Side-chain changes in a nanobody modelled against an M23 family peptidase

The target was an M23 family peptidase from Microbacteriaceae, possibly one domain of a larger protein: MHRPSPLRQITTRRARILRVLFITVLIGSTNLMTAPHVSGEPGGWRWPVEASPQVTRPFALDTPYGPGHRGIDIAAEPGSEVVAPAAGVVRFSGFVVDRPVLSIQHADGALTSYEPVVSDLHPGAPVLAGQRIGTLSPDHRHTPEGALHVGLRQEGAYLDPAPYFDALRPRAAVLLPLYR

The starting binder was a nanobody (VHH) of 126 residues: QVQLQESGGGLVQAGGSLRLSCAASERLSDLDAMGWFRQGPGKEREFAAAIDLFDGSTYYADSVKGRFTISRDNDKNTVYLQMNSLKPDDTAVYYCAAALILREDVVYNEKAYQYWGQGTQVTVSS

In silico complex, binder last:
Amino acid sequence: MHRPSPLRQITTRRARILRVLFITVLIGSTNLMTAPHVSGEPGGWRWPVEASPQVTRPFALDTPYGPGHRGIDIAAEPGSEVVAPAAGVVRFSGFVVDRPVLSIQHADGALTSYEPVVSDLHPGAPVLAGQRIGTLSPDHRHTPEGALHVGLRQEGAYLDPAPYFDALRPRAAVLLPLYR
Amino acid sequence: QVQLQESGGGLVQAGGSLRLSCAASERLSDLDAMGWFRQGPGKEREFAAAIDLFDGSTYYADSVKGRFTISRDNDKNTVYLQMNSLKPDDTAVYYCAAALILREDVVYNEKAYQYWGQGTQVTVSS
């Protein structure tokens, strides 16, 4: 789909996603980016690390409390294995200045990025959901405690990756039956 | 994979103006940023200007602030550098650069850009 980039005014509020602008579920966003609409509700993204799912820094564009955050930070131990949340083709693998970055182009037009990830995959390599794509580098500068940064860009806009992960979706309580 | 083609360089008198163009082989909406670096005779390449293609923010080296303006035309997949009040010290080869993945804190660093044009010569005479 060929779309023009968002206008500057829109980017100070991010997020529109145009047009798309239909009746949507509004998610409150004092510290999380919320879109008033859900464009392409994806489920099925695998959690990319072995640790228990935990977002340590949420997506936050145009936040009144500090600089924006164009992705999410996920709790992870440096040196741990990173897997692809969804299938795609590697678009970039290498250093951006002082951090190794891996990015994956997906069939729906989304581009995801993972840093700091050291990978031996090369651009053009196909990857499956859950496939190992690299190792969380211990020599990273994103946070002192170590975290995986996941970015999502689609149609020229940064989007919140969190709703795409199955592990972060709300779940109904499940009561197991008791047998007698 | 992204190809960049600069144009608009040439010879100009001090105090004059030039507009450089950089056409990209991909849509600008598929890139995080584009910018201009320049290399004067016997000097290292240095940052001149950049534009964040997501939010439209512009960045300038102190040496060009107020004289240079970076802009874009998404329909033509082209970024422009309007250079006004040119000085002999602006004489350089100007390189267009593009980043598929950019971090805001490194927008001035040439190692943050993955794709480069061949350069266009700008010469400012006294």

Residues are numbered sequentially along each chain, without an antibody numbering scheme. Every structure, and every gain, loss or lack of effect described here, came from computation rather than measurement.

The site combined arginines with a nonpolar patch, spread over strands and loops of the target. In the starting model, binder E26 and D32 in CDR1 formed salt bridges with target R91 and R153, respectively. In CDR2, D52 and D55 paired with target R70, and F54 lay against target G156. From CDR3, L100 rested on target R91, Q114 on target F92, and V106 and K111 on target V97, while R103 reached target V96, D98 and R99. Each new design was built on, and compared with, the best one so far, here called the working design.

The first design, R27A in CDR1, ranked about level with the start. Neither the arginine nor the alanine held a steady contact with the target, which may explain why the long, charged side chain was dispensable. The pose shifted and binder F54 left target G156. The change was not kept.

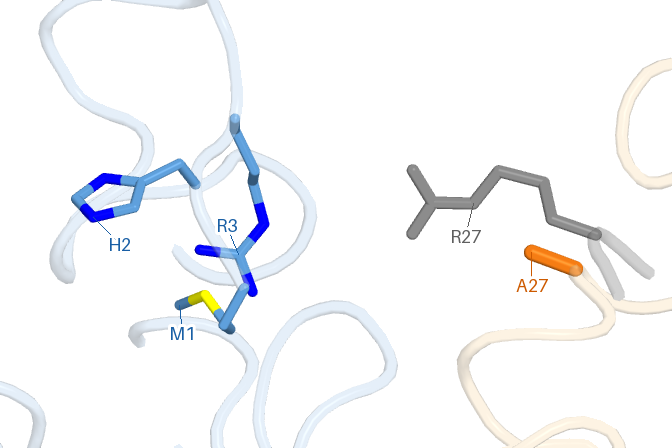
R27A near target M1, H2 and R3, with the old side chain in gray, the new one in orange and target residues in blue. Here and below, any dashes link polar atoms that lie close in one sampled model; the text counts only contacts that most of the models share.

L31F+S57G, in CDR1 and CDR2, was predicted to be harmless. Neither original residue had a steady partner. In a shifted pose, binder F31 and S29 made backbone hydrogen bonds to target R153, G57 remained free, and F54 again lost target G156. The new bonds brought no net benefit, and the starting sequence remained the working design.

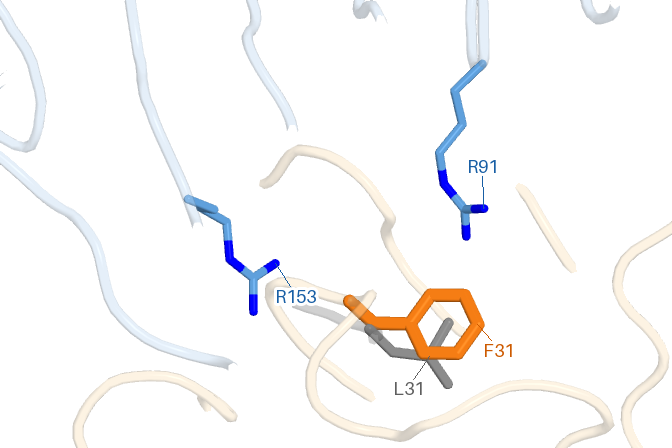
L31F with target R91 and R153.

S29Q+G56R also left the ranking essentially unchanged. Binder Q29 in CDR1 gained a backbone hydrogen bond to target R153 and lay against target G156, where the serine had made no lasting contact. Position 56 in CDR2 was unengaged before and after. As the pose moved, binder R27 paired with target E155, but F54 lost target G156 and R103 lost its hydrogen bond to the backbone of target V96. Gains and losses may have cancelled, and the pair was set aside.

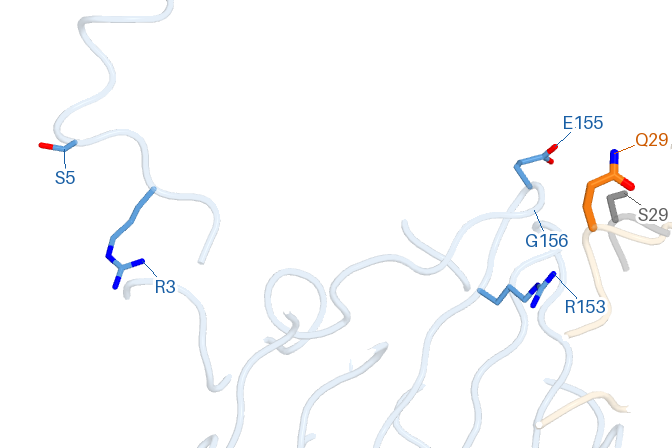
S29Q with target R153, E155 and G156 among the residues drawn.

I101A in CDR3 ranked far higher. The isoleucine had only grazed target V96, V101, S103 and L111, whereas the alanine settled against target F92. In the new pose, binder D32 added a salt bridge to target R91, D52 formed a hydrogen bond with target Y158, and F54 reached target Q154. Binder L100 lost its packing against target R91, and Q114 left target F92. The bulky, branched side chain had probably kept the binder from seating well, so that trimming it benefited the other loops too. This became the working design.

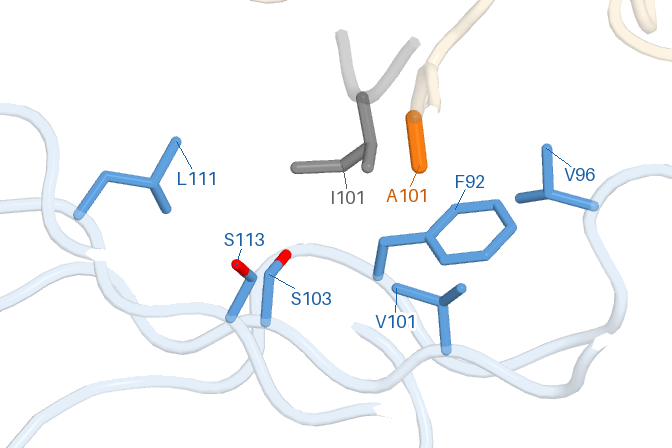
I101A with target F92, V96, V101, S103, L111 and S113.

F54L in CDR2 was predicted to be harmful. The phenylalanine had covered target R153, Q154, G156 and A157, and the leucine retained only R153. Binder Q114 regained target F92, but this did not make up the difference. A short, branched side chain may have fitted this stretch of the target less well than a flat ring. F54 was retained.

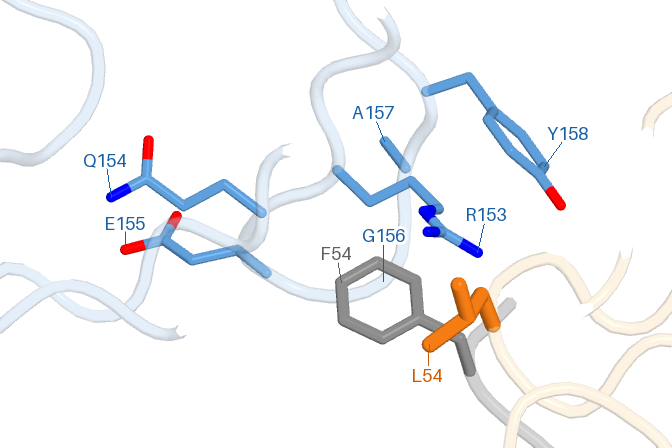
F54L beside the target stretch from R153 to Y158.

S57K+R103P ranked higher. In CDR2, K57 formed a salt bridge with target D62 that the serine had not offered, although it also came near the like charge of target R70. In CDR3, R103 had made salt bridges with target D98 and E115 and a hydrogen bond to the backbone of target V96, while lying close to the positive target R99. Proline gave up those polar contacts but stayed against target V96, R99 and V101. The pose shifted, and binder E104 gained a backbone hydrogen bond to target R99. The new ion pair, relief of repulsion and a stiffer loop were all plausible contributors, but the two changes were not tested separately. Both entered the working design.

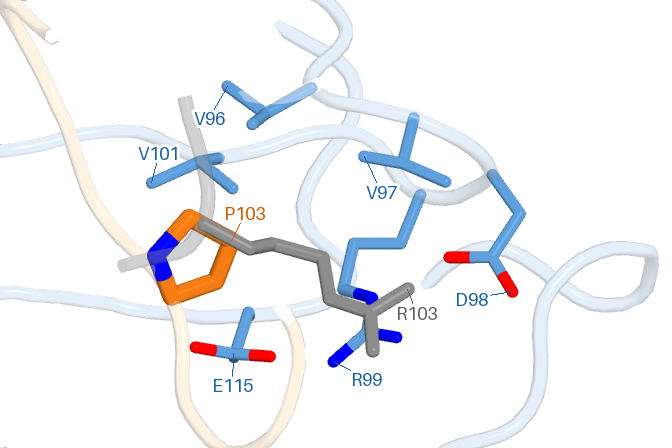
R103P with target V96, V97, D98, R99, V101 and E115.

With D32G+L100D, the ranking fell sharply. Glycine in CDR1 lost the salt bridges that D32 had made with target R91 and R153. In CDR3, D100 still met target F92 but lacked the leucine's backbone hydrogen bond to target R91. The pose shifted, costing binder D30 its bond to target R91 and D52 its salt bridge to target R70 and packing against Y158. New contacts from binder D55 to target G156 and from L102 to target R153 did not compensate. Removing an acid from between arginines and placing one against an aromatic ring could each have hurt. Neither change was kept.

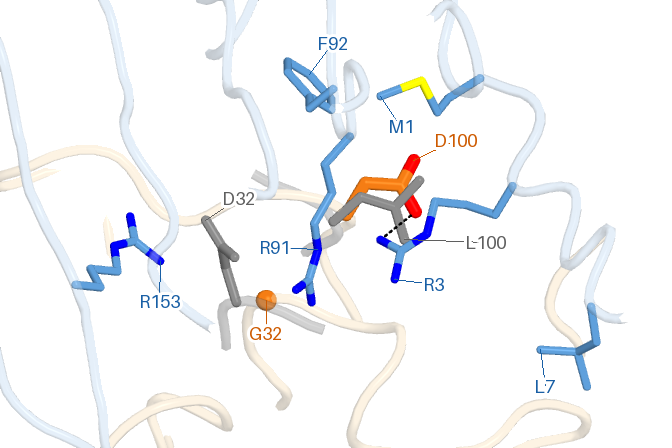
D32G+L100D with target R91, F92 and R153 among the residues drawn.

F54M had no clear predicted effect. Like leucine earlier, methionine kept target R153 and lost Q154, G156 and A157, so the contacts did not explain why it fared differently. Its flexible, unbranched chain may have been easier to accommodate, although the working design had also changed in the meantime. Phenylalanine stayed in place.

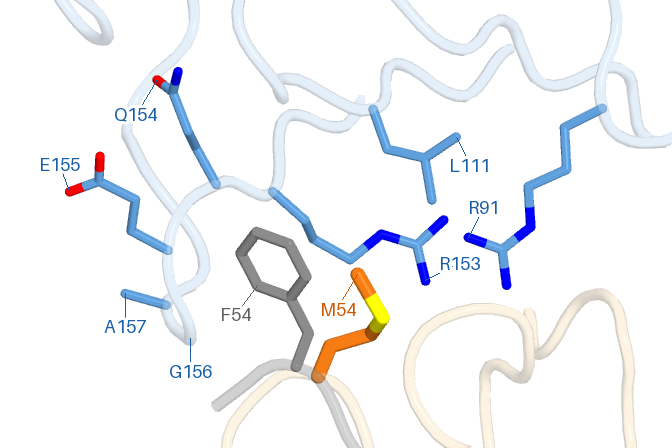
F54M with the target stretch from R153 to A157.

D52W in CDR2 ranked lower. The aspartate had formed a salt bridge with target R70 and a hydrogen bond with target Y158, whereas tryptophan merely lay against both. Binder F54 traded target Q154 and A157 for Y158, P103 lost target V101, and D105 gained a salt bridge to target R99. Nonpolar bulk appeared to be a poor substitute for a small carboxylate here, and the change was dropped.

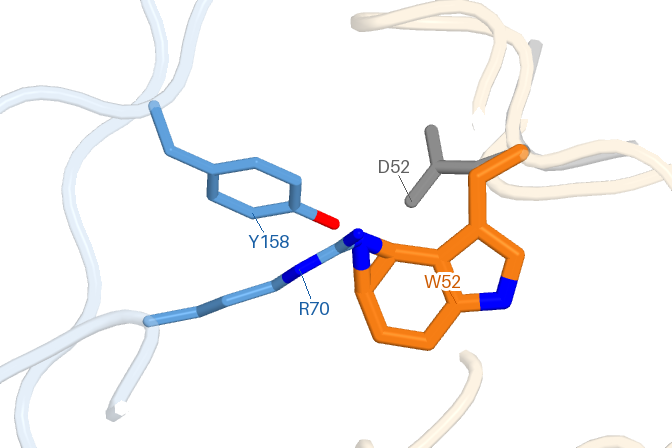
D52W with target R70 and Y158.

A33G in CDR1 was predicted to be helpful. Neither residue had a steady contact with the target, so the effect was presumably indirect. The pose shifted, and binder E104 and D105 formed salt bridges with target R70 and R99, respectively, although E104 also approached the like charge of target D62. Binder P103 lost target R99 and V101, and E104 lost its backbone bond to target R99. Removing the methyl group may have given the loops room or flexibility to bring these acids to the arginines. G33 joined the working design.

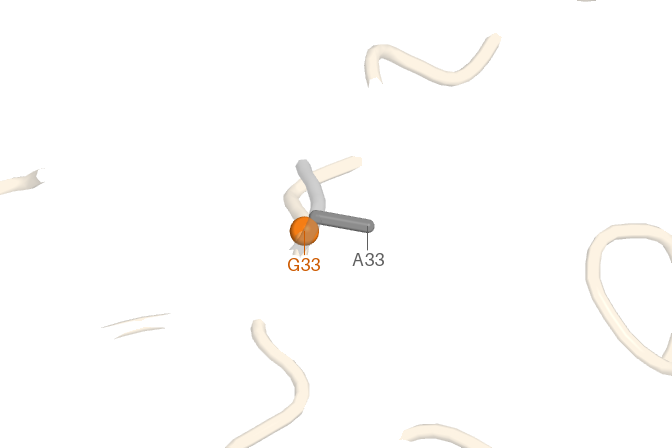
A33G, with no target residue close enough to be drawn.

D30T in CDR1 proved neutral in the ranking. The aspartate had made a backbone hydrogen bond to target R91, which the threonine only brushed. Since D30 had not been forming a salt bridge, its charge probably contributed little. The working design was unchanged.

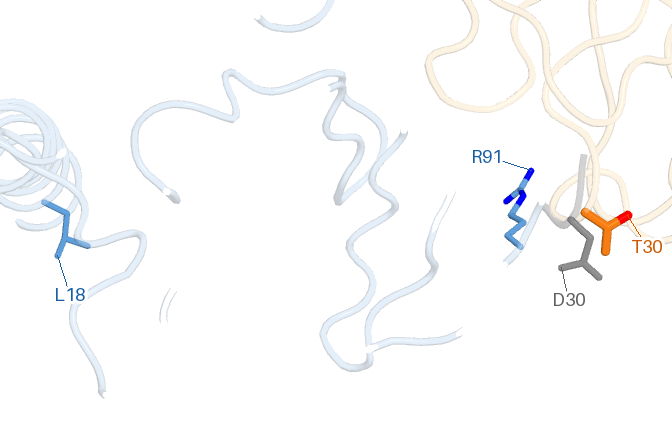
D30T with target L18 and R91.

D55L in CDR2 ranked far lower. Leucine kept the packing against target Y158 and gained packing and a backbone hydrogen bond with target Y65, but could not reproduce the aspartate's salt bridge to target R70. Binder D52 also lost its hold on both target R70 and Y158. Added contacts from binder K57 to target Y65 and from P103 to target R99 did not offset this. The two aspartates seemed to work as a unit, with D55 helping to keep D52 in place, and D55 was retained.

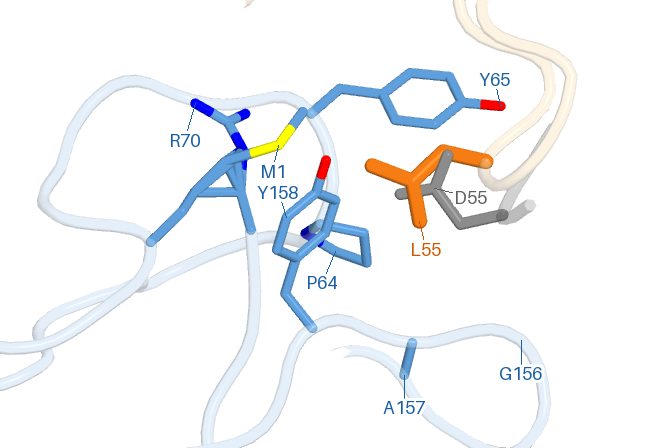
D55L with target Y65, R70 and Y158 among the residues drawn.

D32N+K57R was predicted to be strongly harmful. Asparagine, similar to aspartate in shape but uncharged, lost the salt bridges to target R91 and R153 and lay only loosely near target R153 and Y158. R57 preserved the lysine's salt bridge to target D62 but now pressed against the like-charged target R70, while binder E104 was no longer close to target D62. The missing charge at position 32 was the likelier cause, though crowding of the arginines could not be excluded. The pair was discarded.

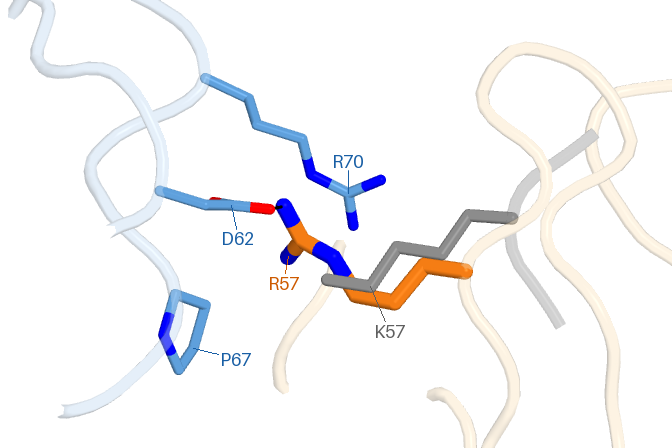
K57R with target D62, P67 and R70.

D32S+F54L likewise ranked far lower. Serine made only glancing contact with target R91 in place of the aspartate's salt bridges, and leucine again kept just R153 of the target stretch covered by phenylalanine. F54L alone had caused a smaller decline in an earlier working design, which suggested that losing D32 added to the cost. Neither change was carried forward.

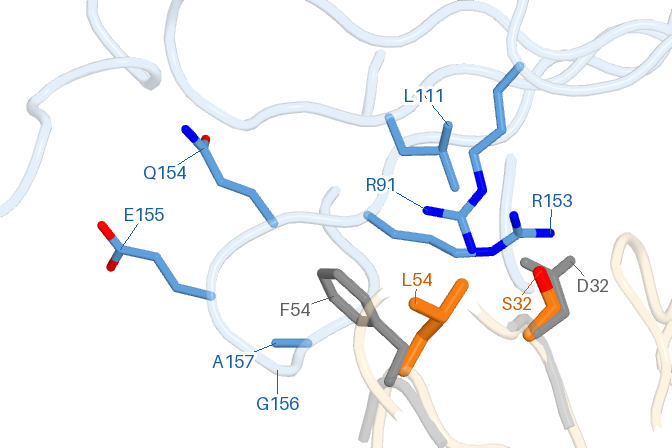
D32S+F54L with target R91 and the stretch from R153 to A157.

K111E in CDR3 was predicted to be harmless. Lysine and glutamate both made only marginal contact with target V97, and with no charged partner engaged, reversing the charge apparently mattered little. K111 was kept.

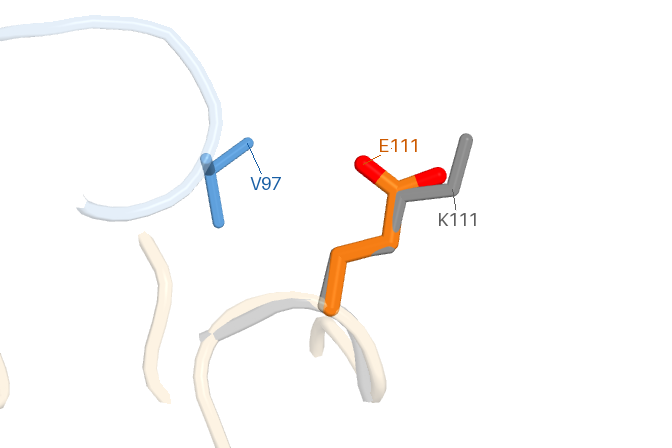
K111E with target V97.

The best design overall carried A33G+S57K+I101A+R103P. It ranked far higher than the start, and its interface was predicted with confidence. Its sequence was: QVQLQESGGGLVQAGGSLRLSCAASERLSDLDGMGWFRQGPGKEREFAAAIDLFDGKTYYADSVKGRFTISRDNDKNTVYLQMNSLKPDDTAVYYCAAALALPEDVVYNEKAYQYWGQGTQVTVSS

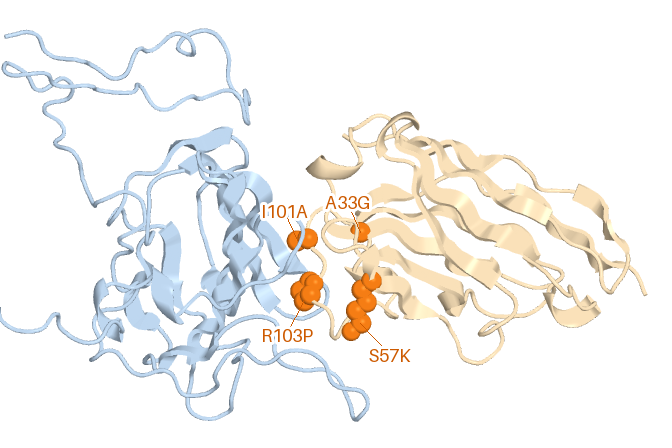
The final complex, with the target in pale blue, the binder in pale orange and side chains that differ from the start as orange spheres.

Taken together, the predictions favored a binder that met this target's arginines with acids. Binder D52 and D55 paired with target R70, and replacing either with a nonpolar residue ranked lower. Binder D32 bridged target R91 and R153, and every design lacking it ranked far lower, although each also carried another change. E104 and D105 supplied further acids for target R70 and R99. Around the nonpolar patch, the models favored a small side chain at binder position 101, next to L100 on target F92, with V106 against target V97. They also favored glycine at 33 and, as a pair, lysine at 57 facing target D62 and proline at 103 against target V96. Position 54 was suited by phenylalanine lying along target R153 to A157, with methionine tolerated, and positions 27, 30 and 111 accepted the changes tried. The predictions argued against bulk at 101, leucine at 54 and, above all, giving up the negative charge at 32, 52 or 55.